# Fitting an antibody to ribosomal protein eL22

How do you cover a protein surface where greasy side chains sit right beside charged ones? Burying a tryptophan or isoleucine is usually favorable, but burying the aspartate or lysine next door strips away water that a polar partner must replace. That is the problem posed by this site on large ribosomal subunit protein eL22 from Schizosaccharomyces pombe.

Target sequence: MVKKNTKVSNKYIIDATAAVNDKIFDVAAFEKYLIDRIKVDGKTGNLGSSVVVSREGSSKIAVIAHIDFSGRYLKYLTKKFLKKHSLRDWLRVVSTKKGVYELRYYNVVVGNDEEEQ

Starting antibody Fv: VH: QVQLQESGPGLVKPSQTLSLTCSFSGFSAPASIIDMGWIRQPSGKGLEWLAHILHNGDKSYNPSLKSRLTISKDTSKNQVSLKITSVTAADTAVYFCAHFLYMTEVFYYWGQGTLVTVSS VL: DIQMTQSTSSLSASVGDRVTITCRASQSIGYDLNWYQQKPGKAVKLLIYYTNNLESGVPSRFSGSGSGTDYTLTISSLQQEDFATYFCQQGYSLPLTFGQGTKLEIK

Residues are numbered sequentially along each chain, not by an antibody scheme. Each variant is built on and compared with the template, the best design so far. All structures and binding outcomes here are computed predictions, not laboratory measurements.

## Heavy-chain F27R, S32Y and N56E

Heavy-chain Ser32 packs against and hydrogen-bonds to target Trp90, while Phe27 and Asn56 graze target Asp22 and Ser86. What happens with a ring at 32 and charges at the other two?

Prediction: The variant comes out behind, and the template stays. It has no reliable pose, so the loss cannot be traced to any one edit.

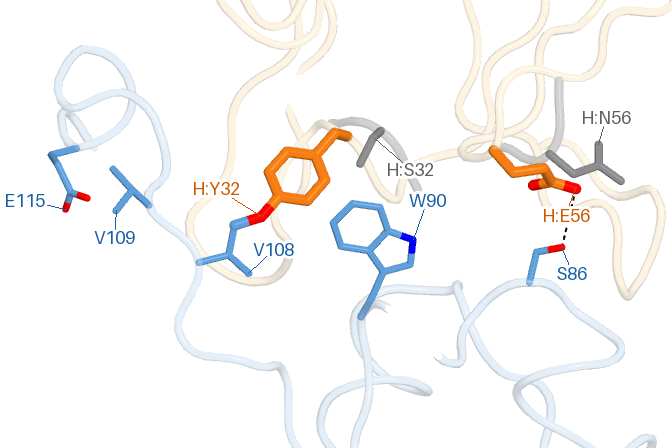
Heavy-chain S32Y and N56E, old side chains in gray and new in orange, with target residues including Ser86 and Trp90 in blue. Here and below, any dashes link polar atoms that lie close in one sampled model; some don't hold up in repeat predictions, and the text doesn't count them.

## Heavy-chain I33L and T104L

Heavy-chain Ile33 rests on a hydrophobic patch of target Ile24, Leu87 and Trp90, and Thr104 lies against target Asp26. How does leucine fare in both places?

Prediction: The pair is predicted to be slightly harmful and is dropped. The pose is too uncertain to show why.

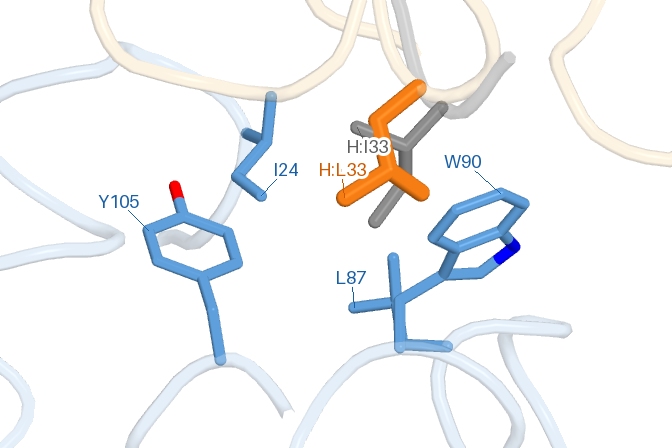
Heavy-chain I33L with target Ile24, Leu87, Trp90 and Tyr105.

## Heavy-chain N56L and Y109E

Heavy-chain Asn56 skims target Ser86. Heavy-chain Tyr109 leans on target Lys23 and hydrogen-bonds to the backbone of target Asn21. What do a greasy residue and an acid do here?

Prediction: They are predicted to destabilize the complex, so neither is kept. Glutamate could in principle pair with the lysine, but there is no dependable structure to check.

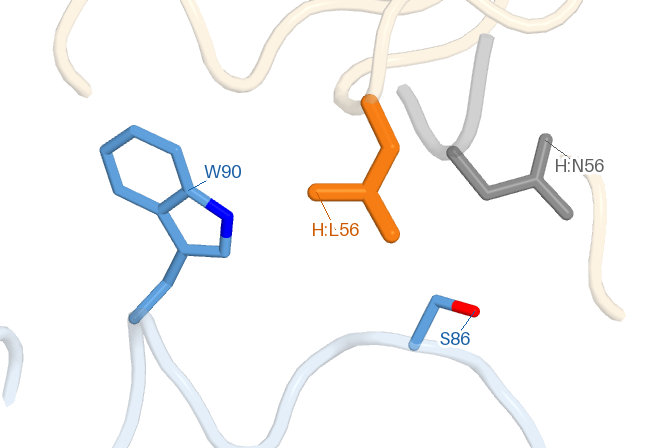
Heavy-chain N56L near target Ser86 and Trp90.

## Heavy-chain S28V and I33L, light-chain E55Q

Heavy-chain Ser28 hydrogen-bonds through its backbone to target Asp22, Ile33 occupies the hydrophobic patch, and light-chain Glu55 forms a salt bridge with target Lys23. What follows from reshaping the first two and neutralizing the third?

Prediction: The variant comes out about level, and the template stands. Heavy-chain Val28 keeps the backbone bond and reaches target Tyr105, while Leu33 touches target Trp90 and Tyr105. The salt bridge disappears, as does the hydrogen bond from heavy-chain Ser32. New packing may offset these polar losses.

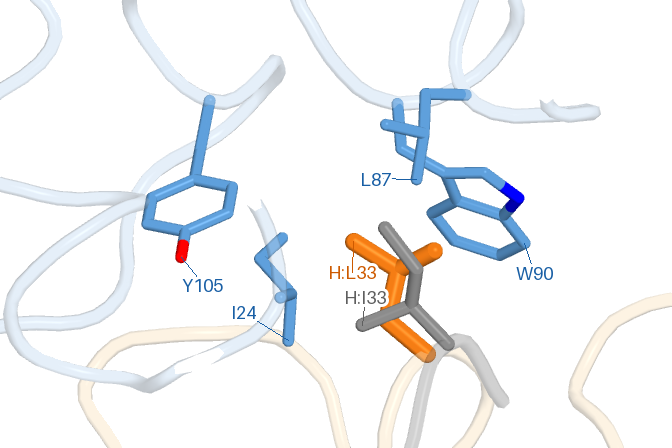
Heavy-chain I33L among target Ile24, Leu87, Trp90 and Tyr105.

## Heavy-chain A29Y, I33V and Y109Q

Heavy-chain Ala29 touches target Tyr105 and bonds through its backbone to target Asp22. Heavy-chain Ile33 sits on the patch, and Tyr109 meets target Asn21 and Lys23. What if the first grows and the others shrink?

Prediction: The combination is predicted to be harmful and is set aside. With no trustworthy pose, the cause stays open.

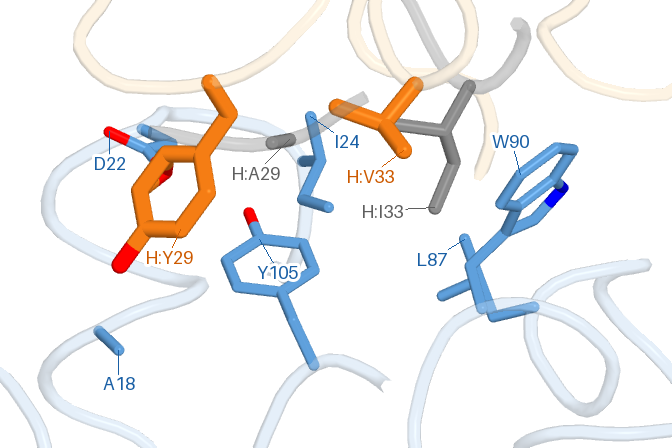
Heavy-chain I33V and A29Y with target Asp22, Ile24, Trp90 and Tyr105.

## Heavy-chain F27K

Heavy-chain Phe27, in CDR-H1, only brushes target Asp22. How does a flexible, positive side chain compare?

Prediction: Lysine comes out slightly ahead and joins the template. It hydrogen-bonds to the backbone of target Asp22, which a phenyl ring cannot do, and this may explain the small gain.

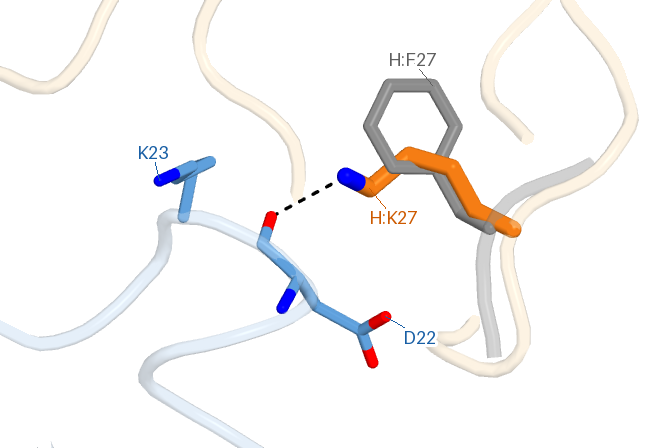
Heavy-chain F27K beside target Asp22 and Lys23.

## Heavy-chain L101T and T104L

In CDR-H3, Leu101 presses on target Lys23 and Ile24, and Thr104 on target Asp26. What if leucine and threonine trade places?

Prediction: The swap is predicted to destabilize the complex severely and is rejected. No clear pose emerges, so the contacts offer no explanation.

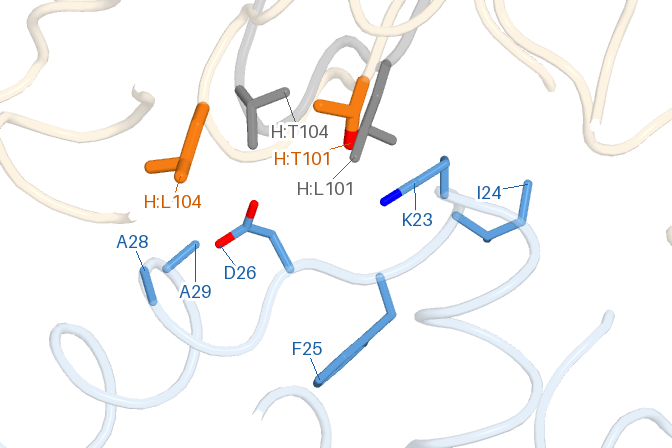
Heavy-chain L101T and T104L along target Lys23, Ile24, Phe25 and Asp26.

## Heavy-chain A29V and I33L, light-chain D32Y

Heavy-chain Ala29 contacts target Asp22 and Tyr105, and Ile33 contacts target Ile24, Leu87 and Trp90. Light-chain Asp32 has no lasting partner. What do two modest aliphatic edits and a new ring bring?

Prediction: The set is predicted to stabilize the complex and becomes the template. Heavy-chain Val29 retains only packing on target Asp22, and Leu33 keeps target Ile24 and Trp90. Light-chain Tyr32 makes no steady contact, but light-chain Asn53 gains a hydrogen bond to target Arg55. With some packing also lost elsewhere, the contacts do not readily explain the gain.

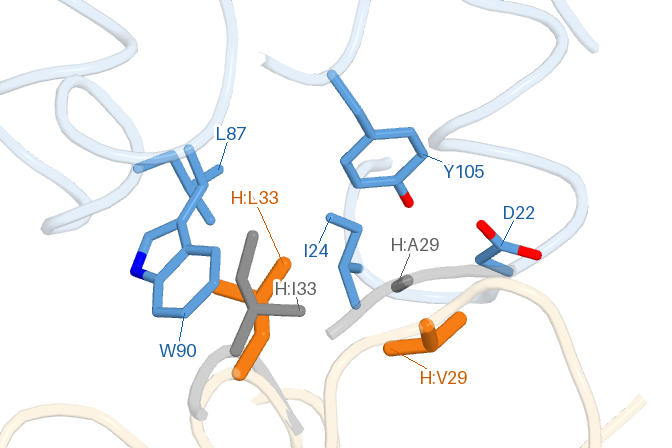
Heavy-chain I33L and A29V facing target Asp22, Ile24, Trp90 and Tyr105.

## Heavy-chain M103Q

Heavy-chain Met103 nestles among target Phe25, Asp26, Ala29, Phe81 and His85. How does a polar side chain of similar length fare in this pocket?

Prediction: Glutamine comes out behind, so methionine stays. The new residue hydrogen-bonds to the backbone of target Ile24 and Asp26 but loses touch with target Ala29 and Phe81. Heavy-chain His99 also loses its bond to the backbone of target Lys23. In this setting, the new bonds apparently do not repay those losses.

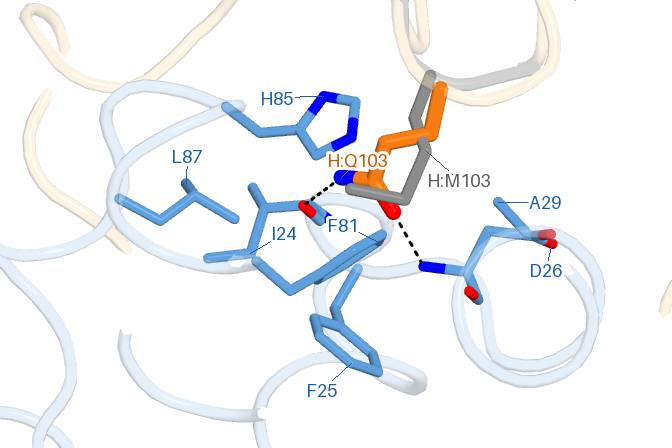
Heavy-chain M103Q amid target Ile24, Phe25, Asp26, Phe81 and His85.

## Heavy-chain L101T and M103Q

Heavy-chain Leu101 now lies against target Ile24 and Phe25, near Met103 in its pocket. What if both turn polar together?

Prediction: The pair is predicted to be slightly helpful and is carried forward. Heavy-chain Gln103 makes the same backbone bonds, and heavy-chain Thr101, Thr104 and Tyr108 all hydrogen-bond to target Asp26. This time heavy-chain His99 keeps its bond. Each edit has appeared in a losing variant, so they may cooperate, building a polar network around the aspartate.

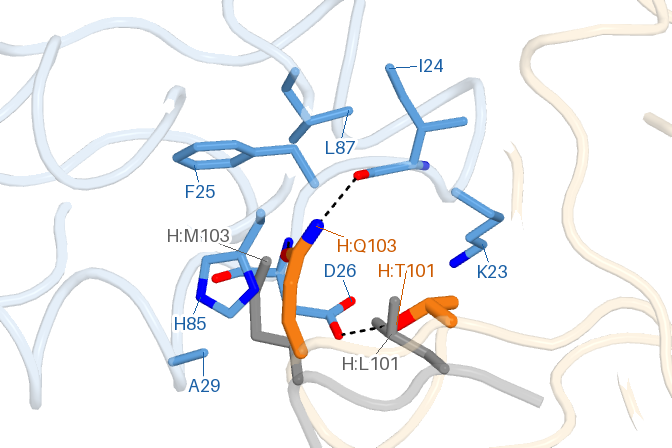
Heavy-chain M103Q and L101T with target Ile24, Phe25, Asp26 and His85.

## Heavy-chain Q103R

Heavy-chain Gln103 bonds to the backbone of target Ile24 and Asp26 while resting on target Phe25 and His85. What does arginine do in its place?

Prediction: The variant falls far behind, with no credible pose, and is discarded. Arginine may be too long, or its charge too costly to bury.

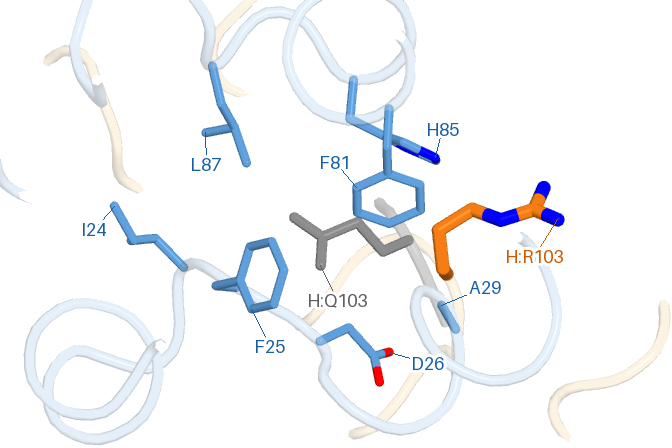
Heavy-chain Q103R with target Phe25, Asp26, Phe81 and His85.

## Heavy-chain Q103Y

The pocket offers heavy-chain Gln103 aromatic neighbors as well as backbone bonds. How does tyrosine, a ring with a hydroxyl, compare?

Prediction: This edit is predicted to be very harmful, and glutamine remains. The pose is unresolved, but a rigid ring plausibly fits poorly where slim, flexible side chains have sat.

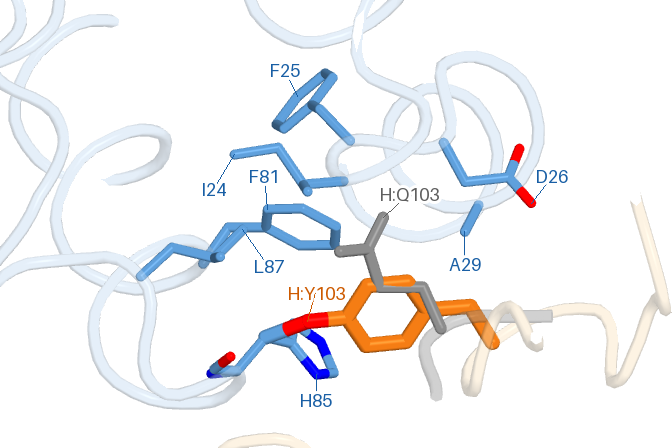
Heavy-chain Q103Y among target Phe25, Asp26, Phe81 and His85.

## Heavy-chain K27N, Y108H and Y109Q

By now heavy-chain Lys27 only grazes target Gly111. Heavy-chain Tyr108 and Tyr109 both lean on target Lys23, and Tyr108 also bonds to target Asp26. What do smaller polar residues change?

Prediction: Together they are predicted to be harmless but no improvement, so the template holds. Heavy-chain Asn27 hydrogen-bonds to target Glu115, His108 preserves most of the tyrosine's role, and Gln109 lets go of the target. Bonds gained near the target's tail may balance those lost by heavy-chain His99 and Gln103.

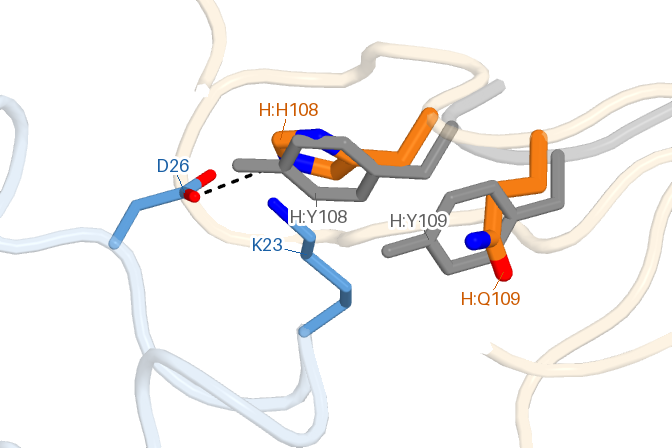
Heavy-chain Y108H and Y109Q beside target Lys23 and Asp26.

## Heavy-chain Y109E

Heavy-chain Tyr109 rests against target Lys23. What does an acid do here as the only edit?

Prediction: It is predicted to destabilize the complex slightly and is not kept. Glutamate scarcely reaches the lysine, and heavy-chain His99 loses its bond to that residue's backbone. The edit seems to give up packing without earning a salt bridge.

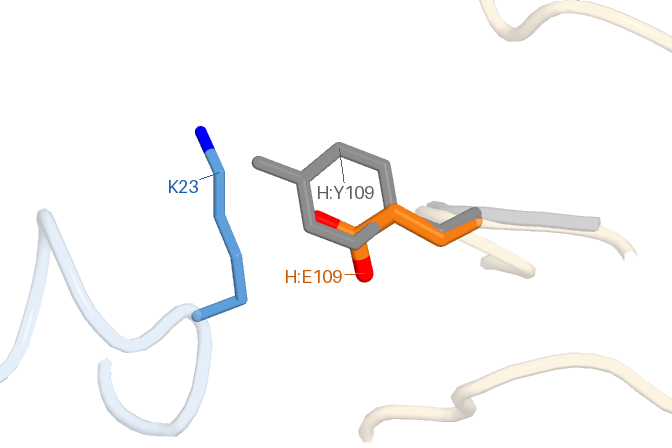
Heavy-chain Y109E next to target Lys23.

## Heavy-chain D35S, T104L and E105N

Heavy-chain Thr104 touches and hydrogen-bonds to target Asp26, while heavy-chain Asp35 and Glu105 have no steady target contact. What if both acids go and the threonine becomes leucine?

Prediction: The variant comes out ahead and is the new template. Heavy-chain Leu104 gives up the hydrogen bonds but packs against target Asp26 and Ala29. Removing the acids might ease repulsion from target Asp26. T104L also features in earlier losing variants, and no edit here can claim the credit alone.

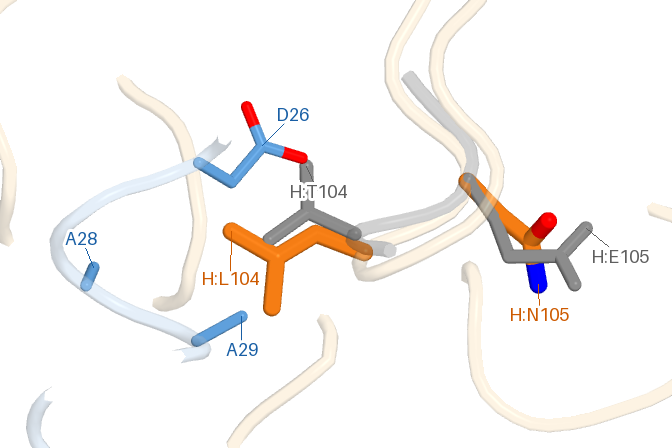
Heavy-chain T104L and E105N near target Asp26, Ala28 and Ala29.

## Heavy-chain Y102S, light-chain N53D

Heavy-chain Tyr102 lies against target His85, and light-chain Asn53 hydrogen-bonds to target Arg55. What comes of removing the ring and turning the amide into an acid?

Prediction: The pair is predicted to be helpful, and both edits are kept. Light-chain Asp53 forms a salt bridge with target Arg55, while heavy-chain Ser102 hardly meets the histidine. The charge pair is a plausible reason, though neither edit is tested alone.

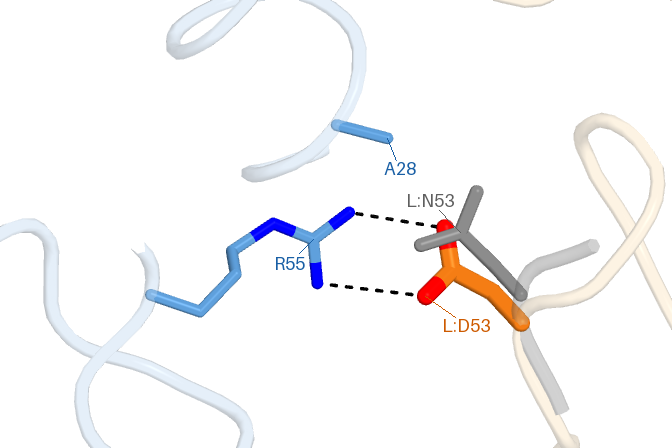
Light-chain N53D with target Ala28 and Arg55.

## Heavy-chain N56S and Y109D

Heavy-chain Asn56 now hydrogen-bonds to target Ser86, and Tyr109 still covers target Lys23. How do shorter side chains, one of them acidic, compare?

Prediction: The result is essentially a tie, leaving the template unchanged. Heavy-chain Asp109 makes a salt bridge with the lysine, but Ser56 loses its hydrogen bond, and CDR-H1 sheds some contact with target Asp22, Trp90 and Tyr105. Gains and losses appear to cancel.

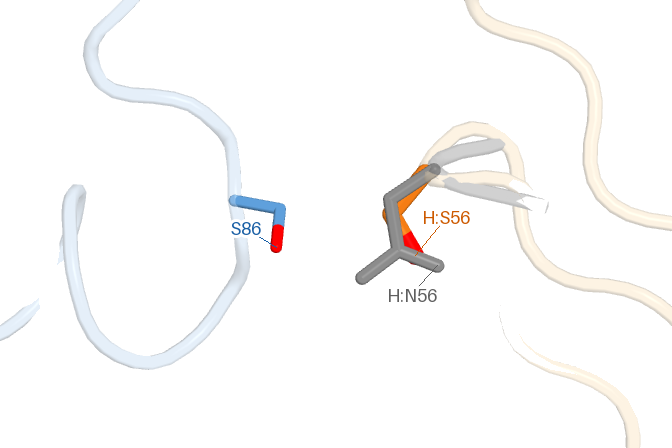
Heavy-chain N56S beside target Ser86.

## Heavy-chain T101L and V106T

Heavy-chain Thr101 hydrogen-bonds to target Asp26, which heavy-chain Val106 only skims. What if leucine returns at 101 while 106 turns polar?

Prediction: The variant comes out about even and is not adopted. Heavy-chain Leu101 trades the bond for packing on target Ile24 and Phe25, and heavy-chain Thr106 makes no lasting contact. Either chemistry seems workable at 101 here, so any reliance of heavy-chain Gln103 on that threonine probably depends on the surrounding loop.

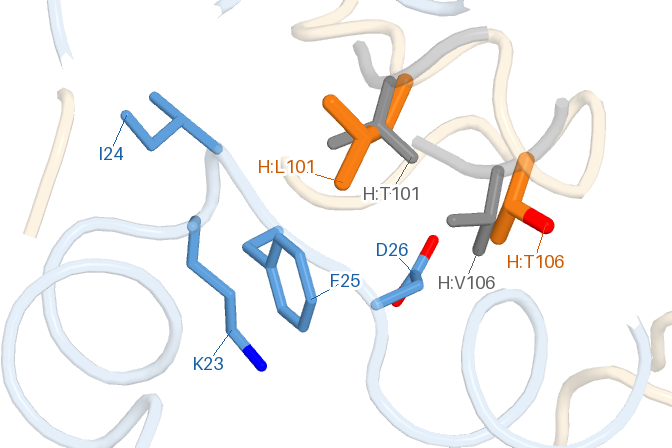
Heavy-chain T101L and V106T along target Lys23, Ile24, Phe25 and Asp26.

## The final design

The best design carries heavy-chain F27K, A29V, I33L, D35S, L101T, Y102S, M103Q, T104L and E105N, plus light-chain D32Y and N53D. It comes out far ahead of the start in the prediction, with a confidently modelled interface.

Final sequence: VH: QVQLQESGPGLVKPSQTLSLTCSFSGKSVPASLISMGWIRQPSGKGLEWLAHILHNGDKSYNPSLKSRLTISKDTSKNQVSLKITSVTAADTAVYFCAHFTSQLNVFYYWGQGTLVTVSS VL: DIQMTQSTSSLSASVGDRVTITCRASQSIGYYLNWYQQKPGKAVKLLIYYTNDLESGVPSRFSGSGSGTDYTLTISSLQQEDFATYFCQQGYSLPLTFGQGTKLEIK

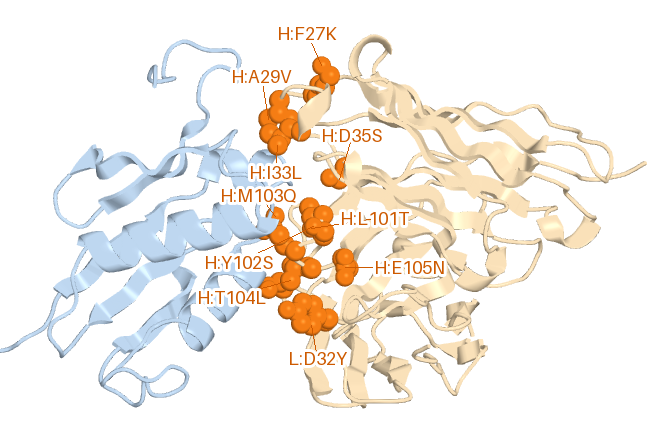
The whole final complex, with the target pale blue, the binder pale orange and side chains that differ from the start as orange spheres.

## What this target wants from a binder

The predictions favor a CDR-H3 that supplies hydrogen bonds to the target loop from Lys23 to Asp26. Heavy-chain His99 and Gln103 engage its backbone, while heavy-chain Thr101 and Tyr108 bond to the aspartate and Leu104 packs alongside. Heavy-chain position 103 calls for a slim, uncharged side chain, chosen together with its neighbors.

Over target Ile24, Trp90 and Tyr105, the favored design places modest aliphatic side chains: heavy-chain Val29, Pro30 and Leu33. Next door, heavy-chain His55 and Asn56 provide polar partners for target Ser86. Light-chain Asp53 and Glu55 pair with target Arg55 and Lys23, and heavy-chain Tyr108 and Tyr109 pack against that lysine.

The predictions argue against arginine or tyrosine at heavy-chain 103, and against swapping heavy-chain Leu101 and Thr104 in the otherwise original loop. An acid at heavy-chain 109 brings no net gain in any variant, despite the nearby lysine. Overall, they favor charges that reach a partner without disturbing the packing and hydrogen bonds around them.